Side-chain replacements in a minibinder against a Flavobacterium PAS domain-containing protein

The target was a PAS domain-containing protein from Flavobacterium, with the sequence: MLEFKHYDEGISTYLSQLDAKKMPLLTWDFYGDYLNQLGKTITDQHQLTLLALLNSWESTTAVKTQWDVDTVVVVTCPSLKIVFATQNMVRMNGYQPEEVIGHSPKLFQGKATCLKTAKEIGEAVRNQQPFEKKVINYSKDGSVYNCNIKGFPIFNQNGELVNFIAYERAA

The starting design was a minibinder of 76 residues: SLKFRFKFKNGDNEEFGEFLEEIEEFVEENYEKFGPEFADVIFNNLLKMLKELKRRGKLPKDFDPEEYVEELREEY

The predicted pose of the binder on its target:
């Protein structure tokens, strides 16, 4: 336990009552946060697997691609409406996945977003081509951040476009 | 695994031994929830997390993430 003057007997009693575990408060917050993020990542991968099955994705490569806690995954339908986003999105841009479902990924763009870059992404999407771009995006609170986006078209077993997937990291 | 919990619960890292117990409960719960066909996802993500914690100096120096996860996976 690190010595903090604003930690008192109430906090120690509370921790003992929760689980009978003898963990320092800082250690508990640290490990608990990692386990929480791990659980969200595993759940998201399971949901993406179900989505891939429902849409008959021709390859499982996108599902098997290794994610980490800092990579946000967004999937759209062919008309560019978001149908899936990983739970770690809230840490990157302040949006919960439920808030972005049904919206276009343009939701994240704004005045600072380079129009040339946005146009190049649009062209790659229309041509069903992979892309990788650094884009200025807007968080829910209006702040800006640099986002590294790798996007890929996804085809079904009949060779038809069924989804786009994007792997996003804040720079 | 019982081997790792005893090793670290009896040393200077009692809190870390409790963390390993939480990991093992977490793994059991997720394995039951998602089934054995999802085991690779569970264990590969666990290994990645432990390697990151080790890189940040947050794990005991004599703890090996790959050894731990390999032995834990054998229980399933």
């Amino acid at each position: 336990m690190l010595e903090f003057k604003h930690y008192d007997e109430g906090i120690s009693t509370y921790l003992s009552q929760l689980d009978a575990k003898k963990m320092p408060l800082l250690t508990w917050d640290f490990y608990g946060d990692y386990l929480n993020q791990l659980g969200k990542t595993i759940t998201d991968q399971h949901q993406l697997t179900l989505l891939a099955l429902l849409n008959s994705w021709e390859s499982t490569t996108a599902v098997k691609t290794q994610w980490d806690v800092d990579t946000v995954v967004v999937v759209t339908c062919p008309s560019l409406k978001i149908v899936f986003a990983t739970q770690n999105m809230v840490r990157m841009n302040g949006y919960q996945p439920e808030e972005v479902i049904g919206h276009s990924p343009k939701l994240f763009q704004g005045k600072a977003t380079c129009l040339k870059t946005a146009k190049e992404i649009g062209e790659a999407v229309r041509n069903q081509q992979p892309f990788e771009k650094k884009v200025i995006n807007y968080s829910k609170d209006g702040s800006v951040y640099n986002c590294n986006i790798k996007g890929f078209p996804i085809f079904n077993q009949n060779g038809e476009l069924v989804n786009f997937i994007a792997y996003e990291r804040a720079a | 695994s019982l081997k790792f919990r005893f090793k670290f619960k009896n040393g200077d890292n009692e809190e870390f031994g409790e963390f390993l117990e939480e990991i093992e409960e977490f793994v059991e719960e997720n394995y039951e929830k998602f089934g054995p066909e999802f085991a690779d996802v569970i264990f590969n993500n666990l290994l990645k997390m432990l390697k990151e914690l080790k890189r940040r100096g947050k794990l005991p120096k004599d703890f090996d993430p790959e050894e731990y996860v390999e032995e834990l996976r054998e229980e399933y």

All structures and changes in binding described here were computational predictions, not measurements.

The first variant, E15V in the binder's second helix, was predicted to destabilize the complex severely. E15 had rested against target P24, whereas with valine the binder could not be placed reliably. A short, branched, nonpolar side chain apparently suited this site poorly, and the starting sequence remained the working design.

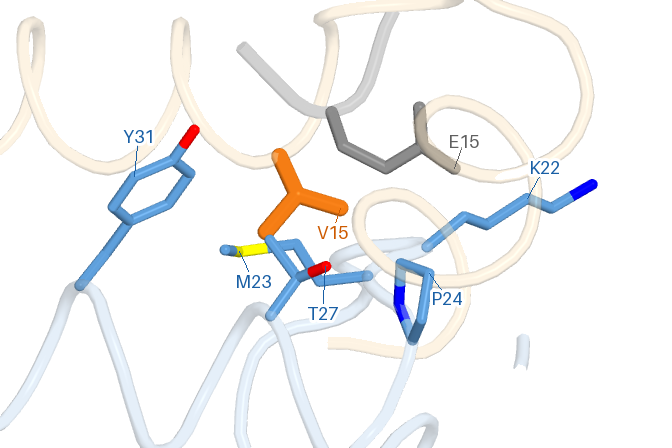
E15V overlaid on the earlier pose, with the old side chain gray, the new one orange, and target residues including P24 and Y31 blue. These views use one predicted model apiece and draw its polar contacts as dashes; the discussion ignores those that don't recur across predictions.

F8Y with L53M left predicted binding about the same and was not retained. Position 8, in the first helix, had no lasting target contact with either ring. In the third helix, L53 had lain against target F30 and Y34, and methionine lay against Y31 and Y34, plausibly an even trade of one aromatic partner for another.

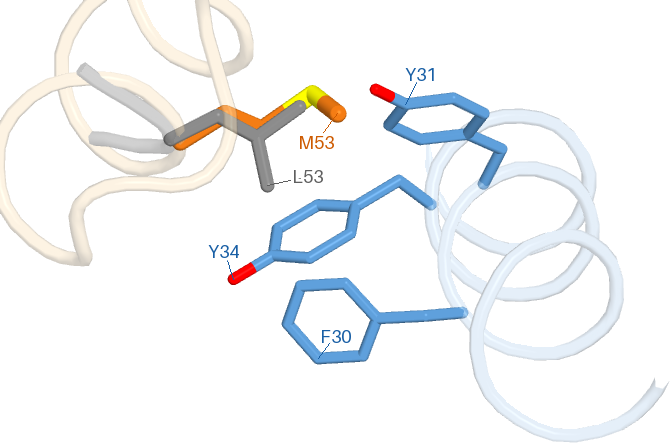
L53M beside target F30, Y31 and Y34.

With F16R and E18K, both in the second helix, predicted binding was weaker. F16 had only grazed target Y31, and E18, K18 and R16 made no consistent contacts. Nevertheless the binder shifted: its F34 gained target T43, but its F19 left target L35 and its K58 lost a backbone hydrogen bond to target Y31. The local contacts did not explain this movement, and the pair was dropped.

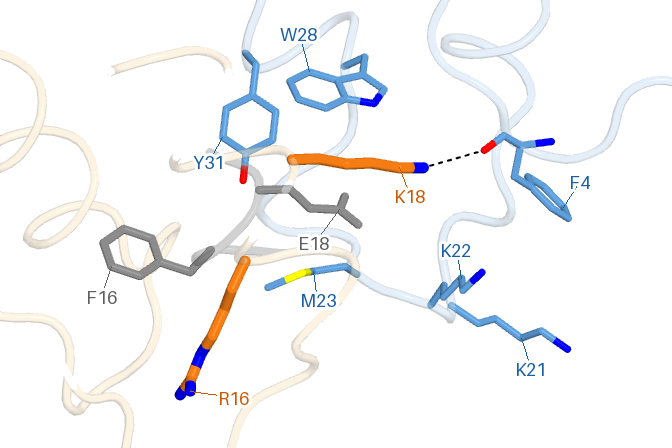
F16R and E18K, with target residues including M23, W28 and Y31.

Combining E15D, F26I and N45G gave much weaker predicted binding. The ring of F26, in the second helix, had covered target L35, L38, G39 and I42, while N45, in the third, had touched target L38 and hydrogen-bonded to target Q45. With both replaced and the acid at 15 shortened, no dependable arrangement emerged. Losing a broad ring over a hydrophobic patch was a likely contributor, although it was not tested alone. None of the three was kept.

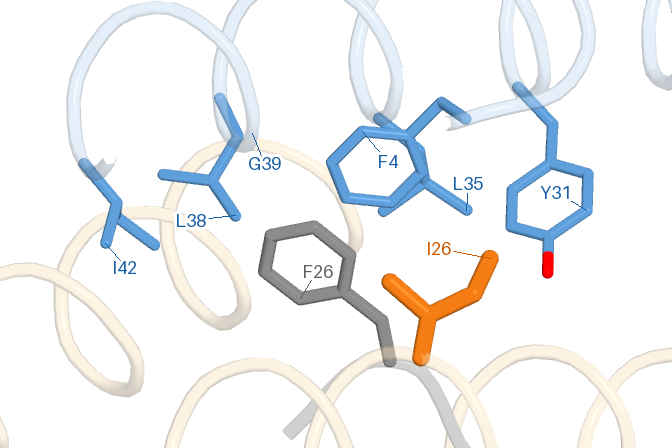
F26I, with target residues including L35, L38, G39 and I42.

M49V, L53V and K58R together were predicted to destabilize the complex greatly and were discarded. In the third helix, V49 kept target Y34 and L38 but lost L35, and V53 kept target F30 but lost Y34. In the following loop, R58 reproduced the lysine's contacts with target F30 and Y31. The shorter reach of the two valines therefore seemed the more probable cause.

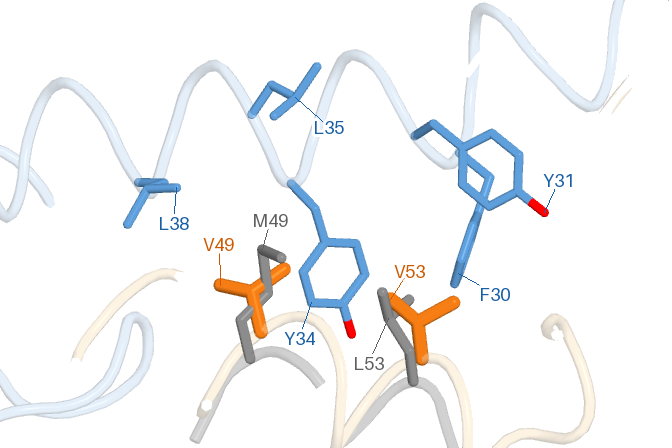
M49V and L53V among target F30, Y31, Y34, L35 and L38.

For F34L with L46V, predicted binding was far weaker. F34 had spanned target I42 and H46, but leucine reached only H46, and position 46 in the binder's third helix went from packing against target L38 to merely brushing it. The binder moved, losing contacts from its F19, K48 and L53 to target L35, W67 and Y34, respectively. Hydrophobic character without sufficient bulk appeared inadequate, and the working design stood.

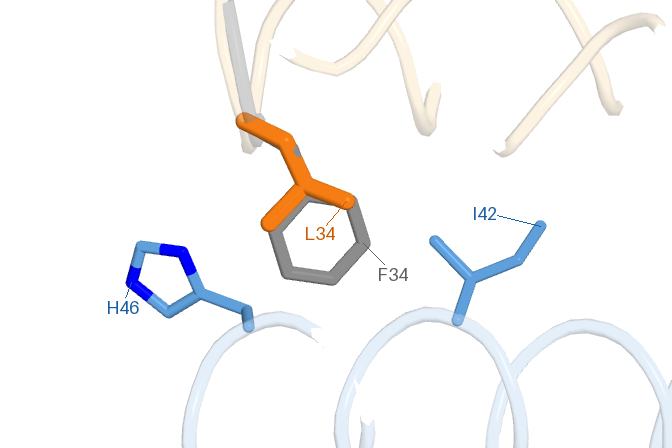
F34L near target I42 and H46, with the old binder overlaid on the new pose.

The single replacement I42V, in the third helix, was predicted to destabilize the complex and was not adopted. Valine still met the target's own I42, but the binder shifted, separating its F19 from target L35 and losing hydrogen bonds to target W67 and Y31. Isoleucine's one extra carbon may have helped to seat the whole binder.

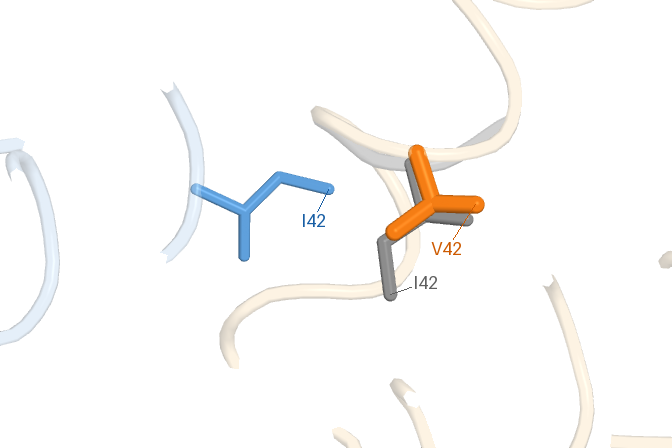
Binder I42V against target I42, with the old binder superimposed on the new pose.

E18K with F34W weakened predicted binding. K18 gained a contact with target W28, and W34 met target I42 and H46 as phenylalanine had, yet the binder moved and its F19 parted from target L35. The larger ring may have displaced it, but E18K had also been present in an earlier variant that shifted, so the cause remained open. Neither was carried forward.

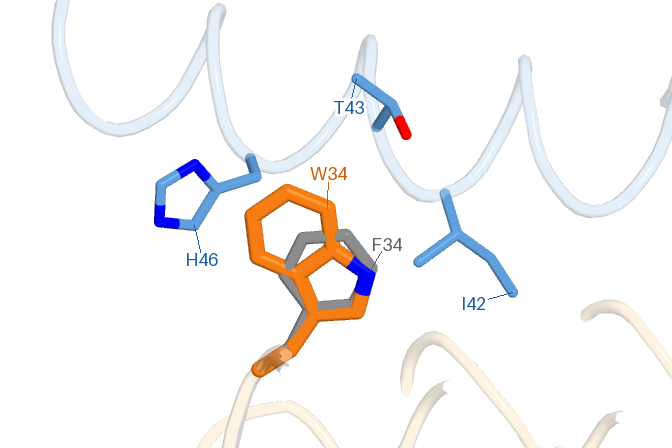
F34W beside target I42, T43 and H46, with the old binder overlaid on the new pose.

The variant carrying F16Y and E22S was predicted to bind far more weakly and was set aside. In the second helix, E22 had lain against target W28 and F16 had skimmed target Y31; afterwards there was no trustworthy placement. Serine lacks the carbon stretch that glutamate can lay against a ring, although the hydroxyl added at 16 could also have interfered.

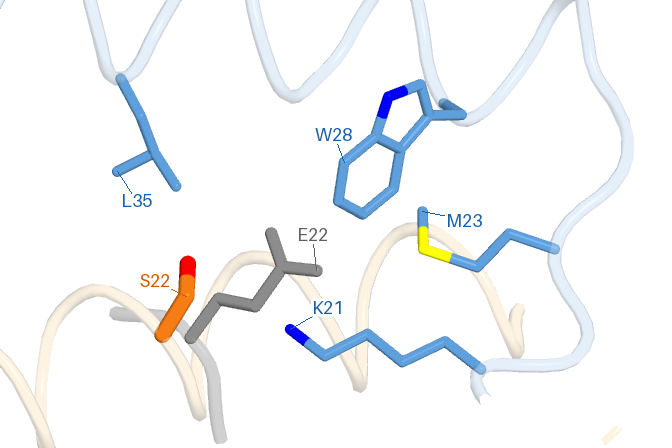
E22S overlaid on the earlier pose, near target K21, M23, W28 and L35.

E15M with E22A brought a large predicted destabilization, and the working design was unchanged. The glutamates had contacted target P24 and W28, respectively, and without them the binder's position became uncertain. Methionine preserved length at 15 but not charge, which hinted, together with E15V, that charge mattered there. The truncation at 22 was an equally possible cause.

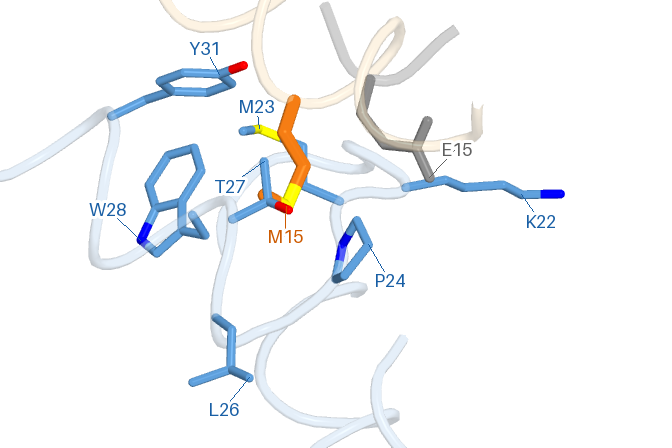
E15M overlaid on the earlier pose, with target residues including P24, W28 and Y31.

F34S and F38R made predicted binding much weaker and were rejected. Both phenylalanines, one from the second helix and one from the third, had covered target I42 and H46, and F38 had also met target Q45. No convincing complex was modelled with a small polar residue and a charged one in their place, presumably because neither could bury that surface well.

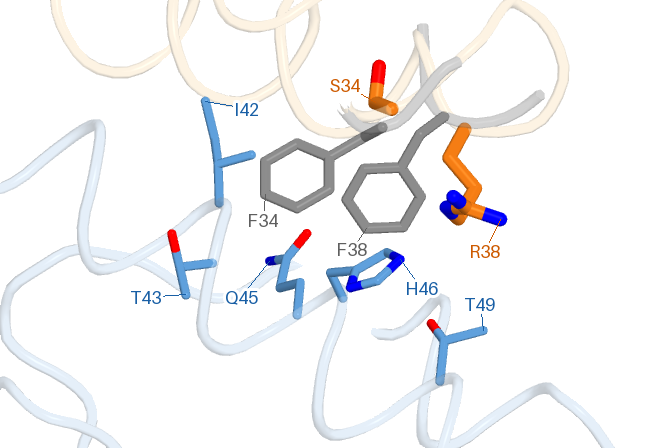
F34S and F38R overlaid on the earlier pose, with target residues including I42, Q45 and H46.

With E18T and K48I, the complex was predicted to be less stable. K48, in the third helix, had hydrogen-bonded to the backbone of target W67 and touched target D68. Isoleucine, whose side chain cannot form such a bond, lay against target Q66 instead. T18 met target W28, and the shifted binder picked up target L15, A20 and M23. These additions apparently did not compensate, and the pair was not kept.

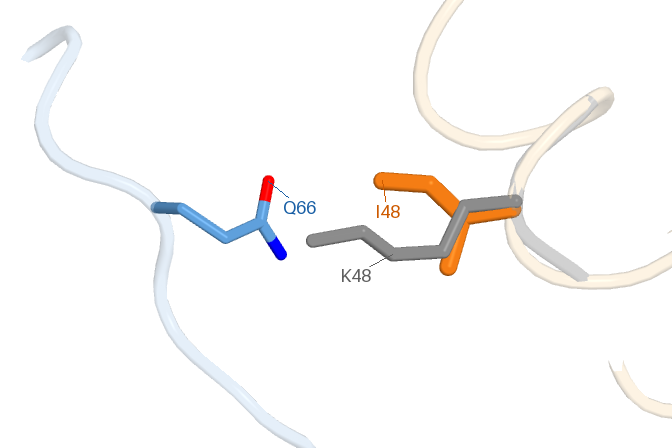
K48I beside target Q66, with the old binder superimposed on the new pose.

Pairing F26L with F38L left predicted binding far weaker. Binder F26 had lain across target L35, L38, G39 and I42, and binder F38 across target I42, Q45 and H46. With leucine at both positions, the binder had no well-defined place on the target. Leucine is also hydrophobic, so the size and flat shape of one or both rings probably mattered, and the working design kept its phenylalanines.

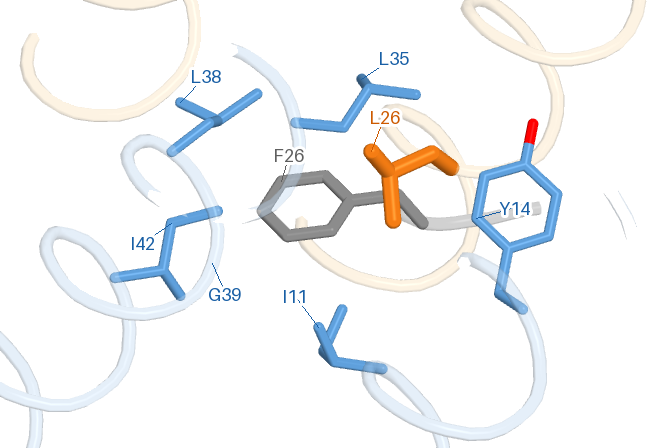
F26L, with target residues including L35, L38, G39 and I42.

N30Q, K48Q and L53M together were predicted to stabilize the complex. In the second helix, the longer Q30 settled against target I42, which asparagine had scarcely reached. Q48 preserved the hydrogen bond to the backbone of target W67 and added one to target Q66, consistent with an amide's ability both to donate and to accept. M53 again traded target F30 for Y31, and binder F34 gained target T43. The earlier neutral variant containing L53M pointed to the glutamines, though neither was isolated. All three entered the working design.

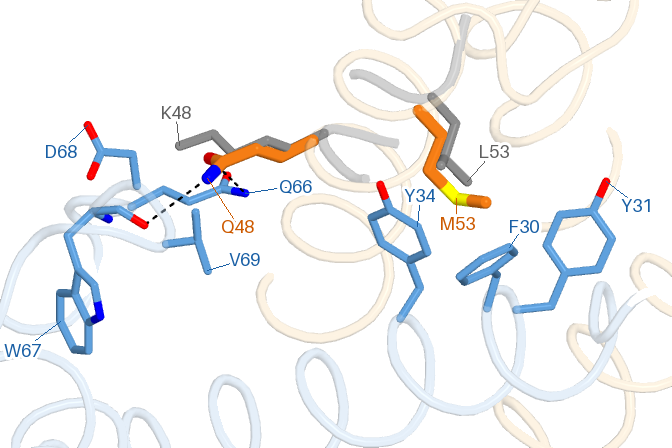
K48Q and L53M, with target residues including Y31, Y34, Q66 and W67.

F26Y, V41I and N45I on this background gave much weaker predicted binding. F26 had covered target L38, G39 and I42, V41 had touched target Q45, and N45 had hydrogen-bonded to that glutamine while meeting target I42. The variant had no reliable placement. A hydroxyl on the hydrophobic patch or crowding by the isoleucines could have been responsible, and none was retained.

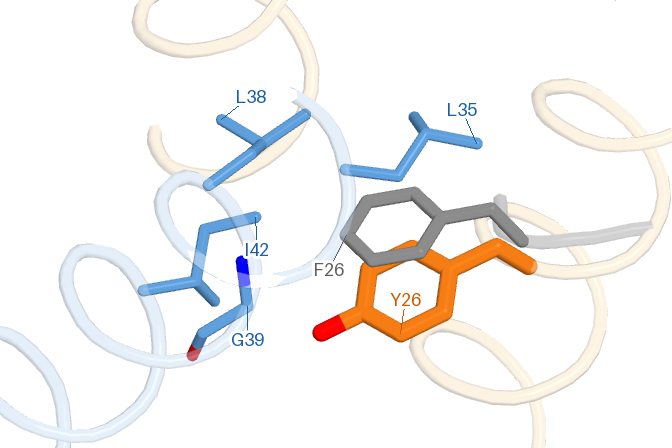
F26Y overlaid on the earlier pose, against target L35, L38, G39 and I42.

F16L, F19I and N44Q were predicted to destabilize the complex sharply and were left out. F19, in the second helix, had bridged target Y31 and L35, but neither I19 nor L16 held a contact. Q44 only grazed target Q66, to which N44 had made a backbone hydrogen bond. As the binder shifted, its L46 left target L38 and its K58 lost the bond to target Y31. Removal of the ring at 19 was a plausible but unproven cause.

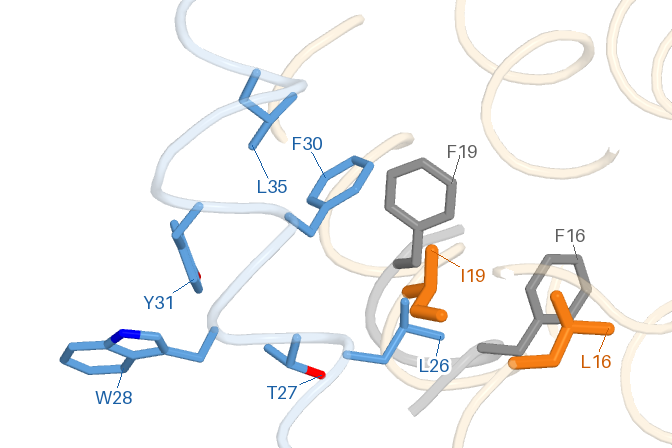
F16L and F19I, with target residues including W28, Y31 and L35.

With E15R and L59I, predicted binding was stronger, and both joined the working design. E15 had by then only skirted target W28 and Y31, whereas arginine formed a salt bridge with target D29 and lay against Y31. Loop position 59 remained at the margin of target Y31, and binder Q48 lost its packing against target Q66. The new charge pair was the likelier source of the gain, in keeping with the poor predictions for variants with short or uncharged residues at 15.

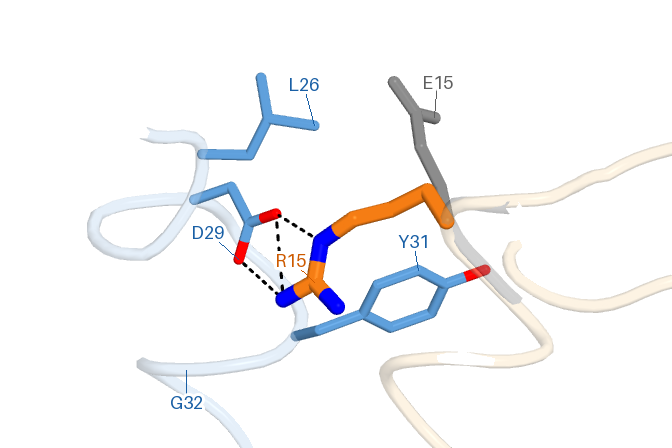
E15R near target L26, D29, Y31 and G32, with the old binder overlaid on the new pose.

N45L alone was predicted to stabilize the complex and was adopted. The asparagine's hydrogen bond to target Q45 gave way to leucine packing against target T41, I42, T65, Q66 and W67. Binder N44 also met target T65, while binder Q48 hydrogen-bonded to the backbone of that threonine and regained target Q66. Leucine appeared to fill a space between the target's helix and loop. Isoleucine had been tried only alongside other replacements, so either its shape or its companions could explain the earlier result.

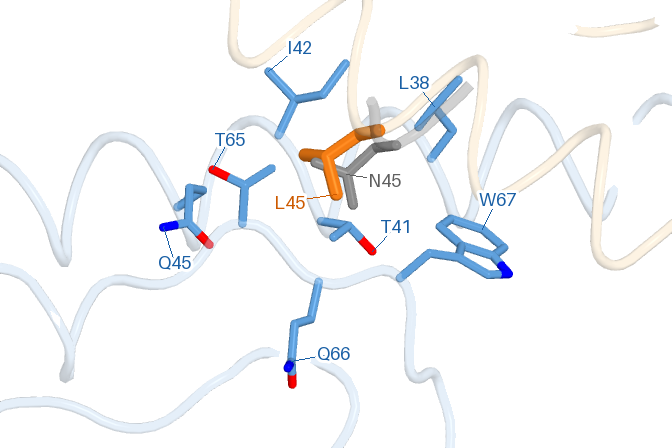
N45L among target residues including T41, I42, Q45, T65, Q66 and W67.

The best design overall carried E15R, N30Q, N45L, K48Q, L53M and L59I. Its interface was confidently modelled, and its predicted binding was far stronger than at the start. Its sequence was: SLKFRFKFKNGDNERFGEFLEEIEEFVEEQYEKFGPEFADVIFNLLLQMLKEMKRRGKIPKDFDPEEYVEELREEY

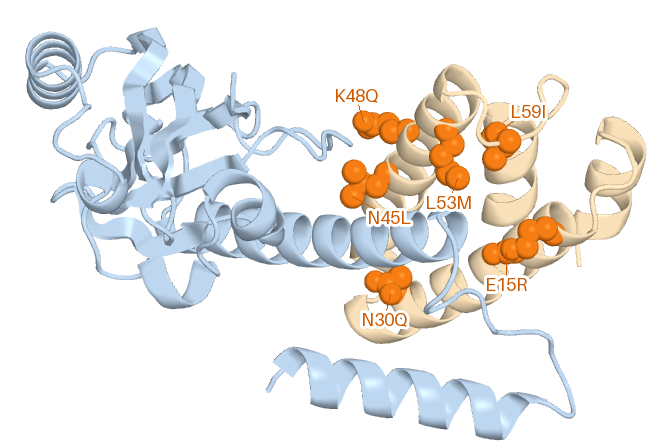
The final complex, with the target pale blue, the binder pale orange and side chains differing from the start as orange spheres.

The predictions favored a binder that covered the target's helical face from Y31 to H46 with large hydrophobic side chains: phenylalanines at binder positions 19, 26, 34 and 38, supported by I42, L46, M49 and leucine or methionine at 53. They also favored leucine at 45 between the target's helix and its T65 to W67 loop, a hydrogen-bonding glutamine at 48 against that loop, glutamine at 30 reaching target I42, and arginine at 15 opposite target D29. They disfavored variants that shrank the hydrophobic residues, exchanged those phenylalanines, shortened binder E22, removed side-chain hydrogen bonding at 48, or put a short or uncharged residue at 15. Only E15V, I42V and N45L were examined singly, so the other preferences were inferred from combined replacements and their modelled contacts.